# Editing a nanobody against a Halorubrum DUF7344 protein

Our target was a DUF7344 domain-containing protein from Halorubrum.

Target sequence: MPNDLSTSDILTVLAERRRRLLLRLLRDARTPLPVTELAERIGEYESGGPESSDPLSIRLRLRHAHLPKLEAAAVVEFDEGKGTVRPARNFDVLVRFLEKVEAGERSRSDR

Starting nanobody, numbered sequentially along the chain like the target: DVQLQASGGGSVQAGGSLRLSCVASQNISRFFAMGWYRQVPGSQRERVALIEGSTAEYAGSVEGRFTISRDNAKNSIYLQMNNLKPEDSAVYYCRAFRIRSYWGQGTQVTVSS

Predicted complex (target, then binder):
Amino acid sequence: MPNDLSTSDILTVLAERRRRLLLRLLRDARTPLPVTELAERIGEYESGGPESSDPLSIRLRLRHAHLPKLEAAAVVEFDEGKGTVRPARNFDVLVRFLEKVEAGERSRSDR
Amino acid sequence: DVQLQASGGGSVQAGGSLRLSCVASQNISRFFAMGWYRQVPGSQRERVALIEGSTAEYAGSVEGRFTISRDNAKNSIYLQMNNLKPEDSAVYYCRAFRIRSYWGQGTQVTVSS
């Protein structure tokens, strides 16, 4: 399997808000983060809004849906022993795309 | 450390307008999202508006009446509140998201019938 992400793969990963939140949290932390902390931060972000979920539900979705997809794309590595997530070799590519979206929005806001 | 300073609250008659401001101690481009929340005594804080990138989202109860905006040059976000109703009376808090979230101190909005 090729190691490079296609444009389609990138768009698929970035389509989900919880995956975008995970990438931003890892970028800003600069250290591996526990899945429990990721779930807590996502819960905080969603709280008071229509998408609000309990922390266990978020943790299960991270563990069974989001992390496997991100690992398959070599975007993150999940250490099952420690329960932590860290950037993998394709992380920087994804973050660069995400940052282009953020920069475009800041540019529009400056009008 | 990040500090957020919310202001612009006050008393207004129903149908009136107010504009809330939130000034950050750091460049707001460092936050991937910012928002406004409100709280009445005895309730949890309710998200009123959120800006993530260029996308703004609103609680159904304020959609069409409130507008969140960002001014990177002034390190500020705003909440323009039009056609205010008594049920909009609350303490309004701004919030910013990075690794952790950060809250402002709150600003009181009181709408009289």

Every structure and binding outcome here came from prediction, and none was measured.

## Glu57Tyr

Let's begin in the binder's CDR2, where Glu57 formed a salt bridge with target Arg17. The first mutant put tyrosine there. With the starting design as the incumbent, predicted affinity fell sharply.

The mutant could not be placed on the target with any confidence. Tyrosine is bulkier and uncharged, so losing the partner for Arg17 was a plausible cause.

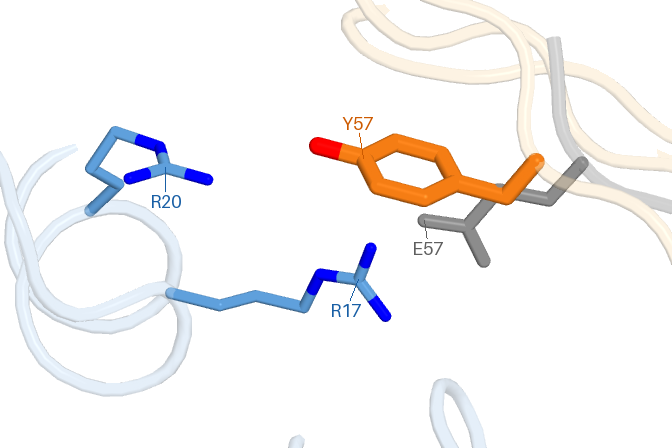
Glu57Tyr near target Arg17 and Arg20, with the old side chain in gray, the new one in orange and target residues in blue. In every panel, a dashed line is a polar contact in that particular model; the discussion ignores those that don't recur across predictions.

## Ile99Tyr

In CDR3, binder Ile99 lay against target Asp28 and Ala29. We evaluated Ile99Tyr, and it was predicted to bind more strongly, becoming the incumbent.

The tyrosine reached target Leu25 and Arg41 and hydrogen-bonded to Glu37. Elsewhere, binder Phe32 picked up target Arg17 and Arg20, while binder Glu52 let go of target Arg24 and Tyr45. The larger ring probably helped by spanning two helical stretches of the target.

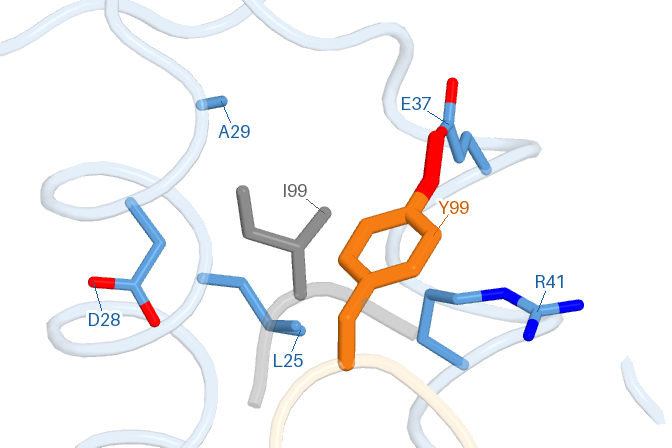
Ile99Tyr with target Leu25, Asp28, Ala29, Glu37 and Arg41.

## Phe32Trp

Over in CDR1, binder Phe32 touched target Arg17, Arg20, Leu21, Arg24 and Tyr45. The prediction was that Phe32Trp, if tested, should come out ahead of the incumbent, so we carried it forward.

Tryptophan sat further along the helix, against target Arg24, Leu25 and Asp28, and hydrogen-bonded to Asp28. Binder Glu52 also regained its bonds to target Arg24 and Tyr45. An indole offers a broad face plus an NH donor, which likely suited a leucine lying beside an acid.

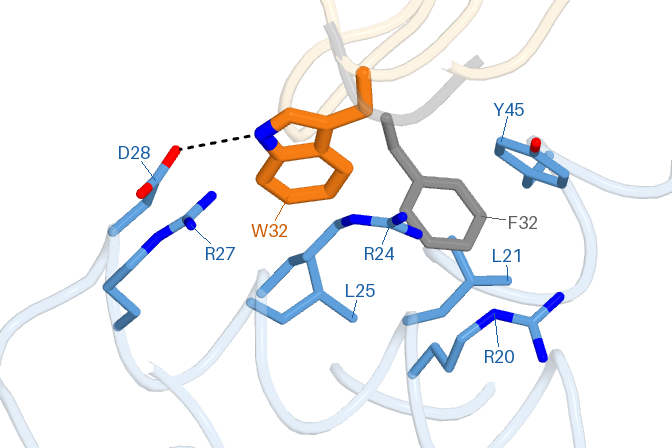
Phe32Trp among target Arg20, Leu21, Arg24, Leu25, Arg27, Asp28 and Tyr45.

## Ser54Asp/Tyr99Phe/Ser101Gly

Here three binder edits came together. Ser54 in CDR2 rested on target Glu105. Tyr99 touched target Leu25, Ala29 and Arg41 and bonded to Glu37, while Ser101 in CDR3 bonded to target Glu44 through backbone and side chain. Built from the incumbent, this mutant was modelled as neither stronger nor weaker, and we left it behind.

Asp54 bonded to the backbone of target Glu105 and Arg106, but brought its charge near that of Glu105. Phe99 lost the Glu37 bond and added target Leu33, and Gly101 kept only the backbone bond. Either each edit mattered little or their effects cancelled.

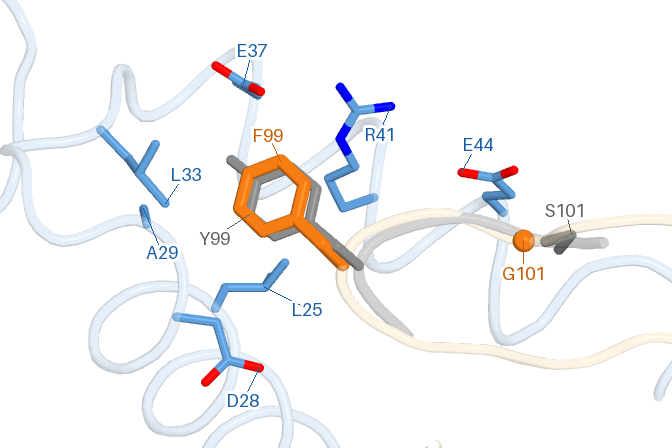
Tyr99Phe and Ser101Gly with target Leu25, Asp28, Ala29, Leu33, Glu37, Arg41 and Glu44.

## Trp32Asp

Back in CDR1, binder Trp32 covered target Arg24, Leu25 and Asp28, with its hydrogen bond to Asp28. Swapping in aspartate was expected to leave a far weaker binder, and the incumbent stayed.

No reliable complex emerged. Presumably a short acid could not cover the leucine, and it would have met a like charge at target Asp28.

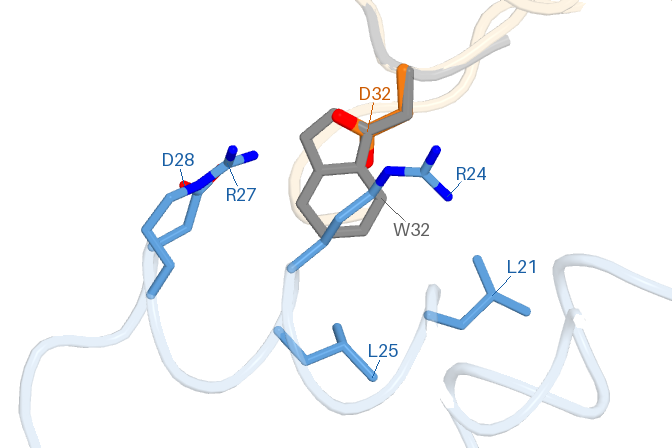
Trp32Asp laid onto the earlier design's pose, beside target Leu21, Arg24, Leu25, Arg27 and Asp28.

## Phe97Leu

Binder Phe97, in CDR3, lay against target Glu44 and Tyr45. Following Phe97Leu, computed affinity decreased relative to the incumbent, which we kept.

Leucine still touched Tyr45 but no longer Glu44, and binder Ser101 lost its backbone bond and packing there too. So being hydrophobic seemed insufficient; the flat ring may have helped seat the whole loop.

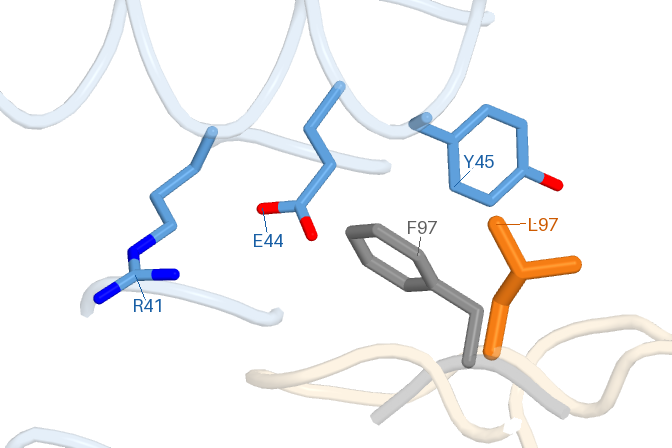
Phe97Leu near target Arg41, Glu44 and Tyr45.

## Tyr99Glu

Recall that binder Tyr99 sat on target Leu25, Ala29 and Arg41 and bonded to Glu37. We evaluated glutamate in its place. This mutant was predicted to bind more weakly than the incumbent and was set aside.

The nanobody docked differently, with the backbone of Glu99 bonding to target Arg61. An acid was probably unwelcome on a partly nonpolar patch flanked by target Asp28 and Glu37.

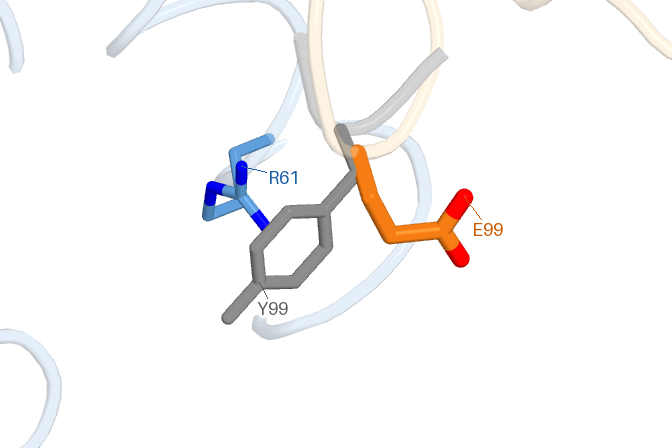
Tyr99Glu near target Arg61, with the old binder laid onto the new pose.

## Arg95Ile

At the start of CDR3, binder Arg95 hydrogen-bonded to the backbone of target Glu44 and Tyr45 and leaned on Tyr45. By prediction, Arg95Ile should finish far behind the incumbent, so we did not keep it.

The binding arrangement changed, and isoleucine found no lasting contact with the target. Arginine can reach out and donate hydrogen bonds to carbonyls at the end of a helix. Isoleucine cannot, which likely removed an anchor.

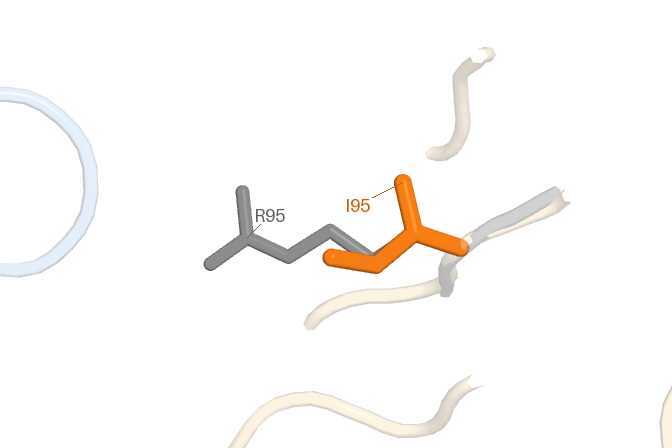
Arg95Ile with the old binder laid onto the new pose, and no target residue close enough to draw.

## Tyr99Arg

Now take binder Tyr99 again, with its ring on target Leu25, Ala29 and Arg41 and its hydroxyl at Glu37. The Tyr99Arg mutant was built from the incumbent and was modelled as the weaker binder, so the tyrosine stayed.

Arginine did form a salt bridge with Glu37 and still touched Ala29, but it left Leu25 and Arg41. Binder Ser101 also lost its bonds to target Glu44. With either charge faring worse than tyrosine, ring packing looked more valuable here than charge pairing.

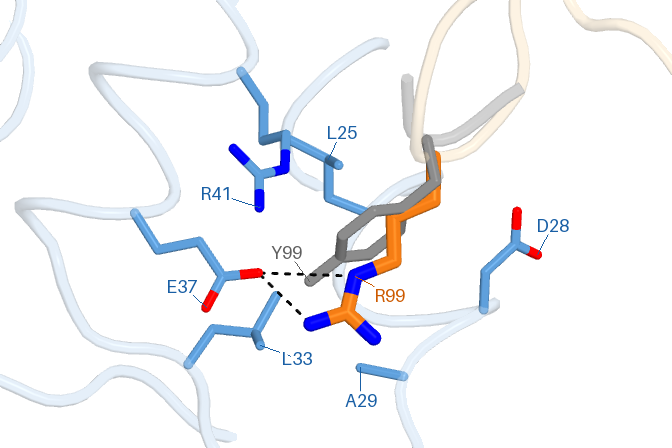
Tyr99Arg with target Leu25, Asp28, Ala29, Leu33, Glu37 and Arg41.

## Arg98Val

Next door in CDR3, binder Arg98 made a salt bridge with target Asp28. Swapping in valine was expected to weaken binding, and the incumbent held.

Valine only grazed Asp28. Binder Glu52 lost its bond to target Tyr45, though binder Ser54 gained one to target Glu105. The simplest reading was that the salt bridge had been useful and nothing adequately replaced it.

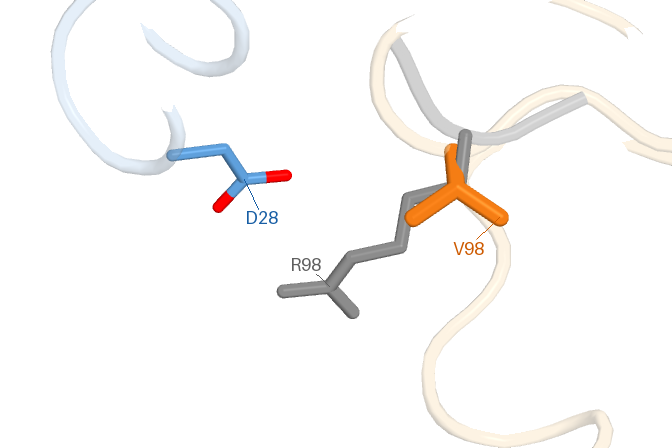
Arg98Val beside target Asp28.

## Ser54Thr

In CDR2, binder Ser54 rested against target Glu105. After Ser54Thr, predicted affinity stayed about level with the incumbent, and we retained serine.

Threonine kept that contact and added a hydrogen bond through its backbone, while binder Tyr99 slipped off target Ala29. This spot, facing the target's C-terminal tail, appeared tolerant of small changes.

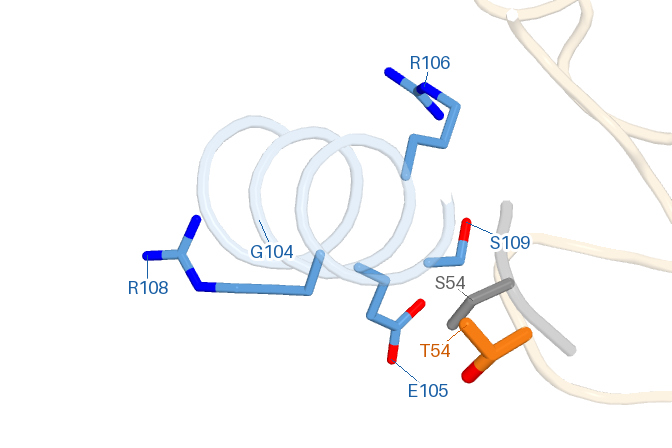
Ser54Thr near target Gly104, Glu105, Arg106, Arg108 and Ser109.

## Thr55Ser/Arg98Thr/Ser101Phe

This mutant combined three binder edits. Thr55 in CDR2 had no consistent target contact, Arg98 paired with target Asp28, and Ser101 touched and hydrogen-bonded to target Glu44. On evaluation, it was predicted to bind more strongly and became the incumbent, with all three edits.

Ser55 stayed clear of the target, and Thr98 gave up the salt bridge and just brushed target Arg41. Phe101 lay on target Glu44 and Tyr45, while binder Tyr99 gained packing on target Asp28 and a backbone bond to Arg41. The new ring was an appealing explanation, but this mutant alone could not assign the credit.

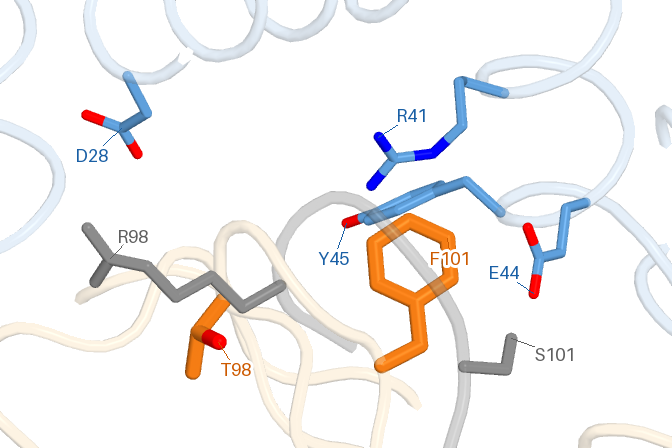
Ser101Phe and Arg98Thr with target Asp28, Arg41, Glu44 and Tyr45.

## Tyr99Phe

In the new incumbent, binder Tyr99 lay on target Leu25, Asp28 and Ala29, with its backbone bonded to Arg41. If tested, Tyr99Phe should come out about level, according to the prediction, so we kept tyrosine.

Phenylalanine reproduced all those contacts. That suggested the ring was doing the work and the hydroxyl was dispensable in this setting.

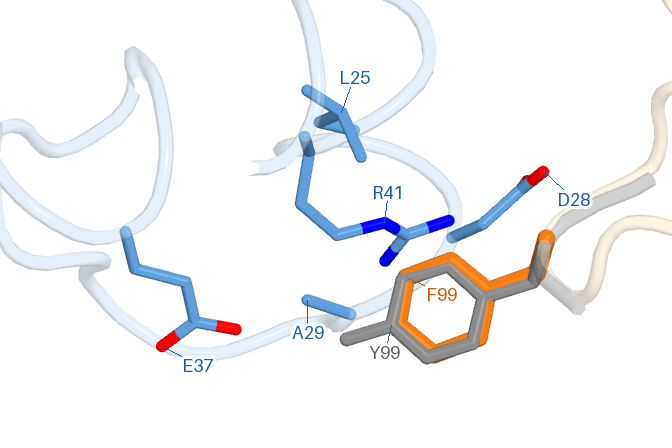
Tyr99Phe with target Leu25, Asp28, Ala29, Glu37 and Arg41.

## Phe101Gln

Binder Phe101 covered target Glu44 and Tyr45. The Phe101Gln mutant, built from the incumbent, was computed to be much the weaker binder, and we dropped it.

Glutamine touched and hydrogen-bonded to Glu44 but lost Tyr45. New contacts appeared elsewhere, including binder Ser29 and Arg70 with target Arg106. Apparently none of this made up for the ring against Tyr45.

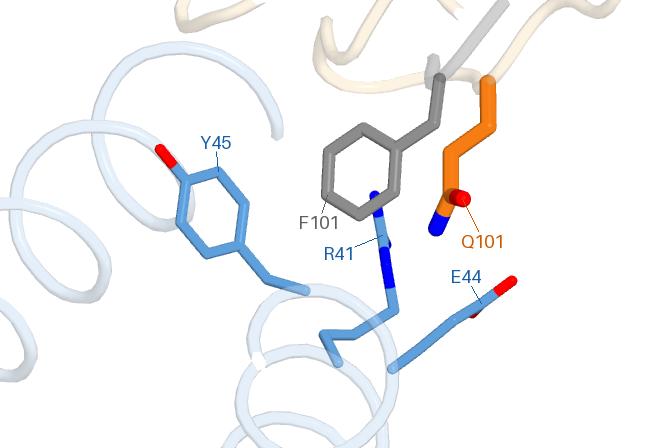
Phe101Gln near target Arg41, Glu44 and Tyr45.

## Trp32Asp in the new background

By now, binder Trp32 lay on target Leu21, Arg24 and Leu25, still bonding to Asp28. Swapping in aspartate was expected to make binding far weaker, and tryptophan remained.

Once again, the complex could not be modelled with confidence. The reworked CDR3 evidently could not compensate, supporting the idea that this patch needed a large ring.

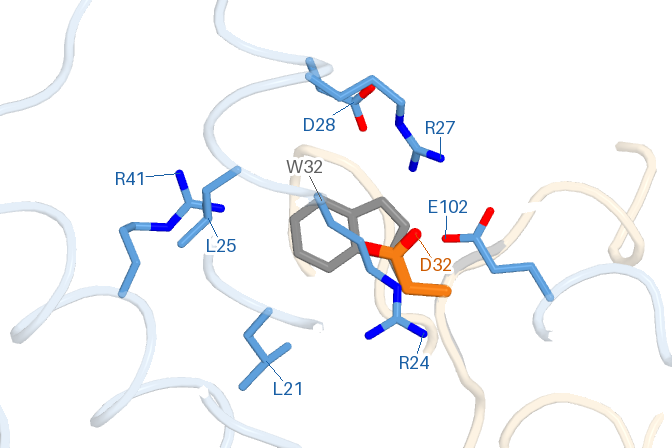
Trp32Asp laid onto the earlier design's pose, with target Leu21, Arg24, Leu25, Arg27, Asp28, Arg41 and Glu102.

## Phe101Ser

This edit returned binder Phe101, which sat on target Glu44 and Tyr45, to serine while keeping Ser55 and Thr98. Predicted affinity dropped steeply against the incumbent, which stood.

Serine hydrogen-bonded to Glu44 without reaching Tyr45, and binder Tyr99 recovered its bond to target Glu37. Notice that this mutant isolated position 101. It pointed to Phe101 as the source of the triple mutant's gain, probably through aromatic packing that neither serine nor glutamine supplied.

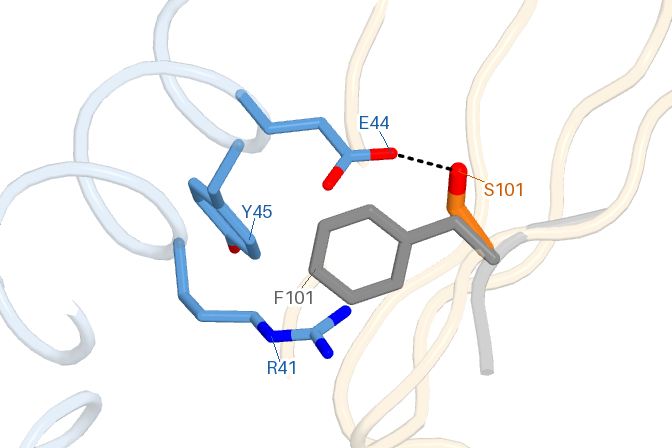
Phe101Ser near target Arg41, Glu44 and Tyr45.

## Tyr99Asp

Binder Tyr99 still rested on target Leu25, Asp28 and Ala29 and bonded to Arg41 through its backbone. We evaluated Tyr99Asp. It was predicted to bind far more weakly than the incumbent and was not kept.

As with glutamate, the nanobody shifted to another pose, with the backbone of residue 99 bonding to target Arg61. Losing the ring and placing an acid near target Asp28 probably disfavored the original arrangement.

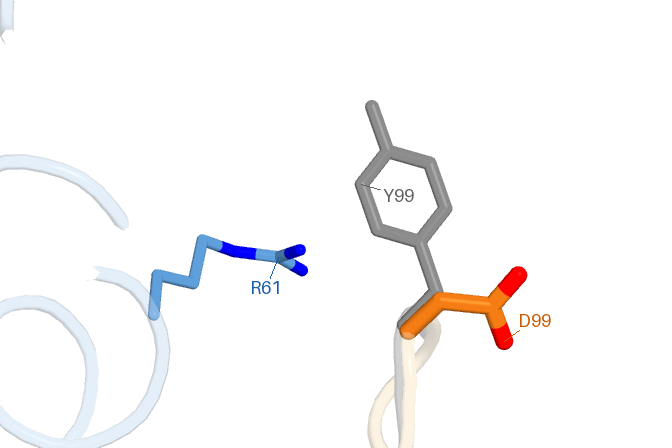
Tyr99Asp near target Arg61, with the old binder laid onto the new pose.

## What this target wants

The best design overall carried Phe32Trp/Thr55Ser/Arg98Thr/Ile99Tyr/Ser101Phe. It was predicted to bind far more strongly than the start, with a confidently modelled interface.

Final sequence: DVQLQASGGGSVQAGGSLRLSCVASQNISRFWAMGWYRQVPGSQRERVALIEGSSAEYAGSVEGRFTISRDNAKNSIYLQMNNLKPEDSAVYYCRAFTYRFYWGQGTQVTVSS

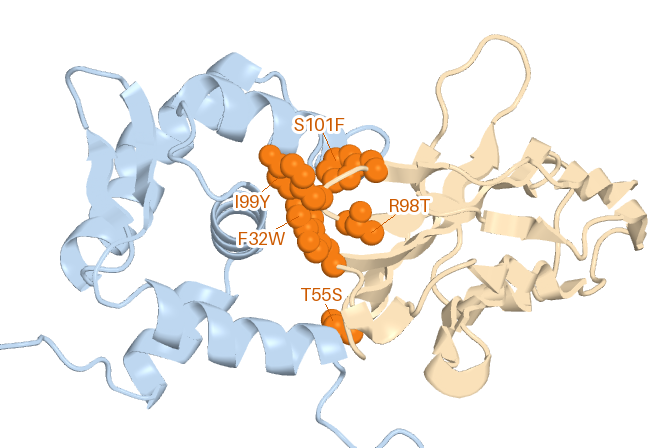
The whole final complex, with the target pale blue, the binder pale orange and the side chains that differ from the start as orange spheres.

So what did the predictions favor? Above all, they favored aromatic rings on the target's helices. Binder position 32 did best with tryptophan, covering target Leu21, Arg24 and Leu25 and bonding to Asp28. Position 99 took tyrosine or phenylalanine over target Leu25, Asp28 and Ala29. Positions 97 and 101 preferred phenylalanine against target Tyr45.

Around those rings, they favored keeping binder Glu57 opposite target Arg17 and binder Arg95 at target Glu44. Binder Glu52 paired with target Arg20 and Arg24, though it was never edited. Position 54 tolerated modest changes, and Arg98 was given up successfully only in a design that also had Phe101.

They argued against aspartate at binder position 32, either charge at 99, leucine at 97, serine or glutamine at 101, and stripping the charge from 57 or 95. On this target, a new hydrogen bond or salt bridge was not predicted to repay the loss of a well-seated ring.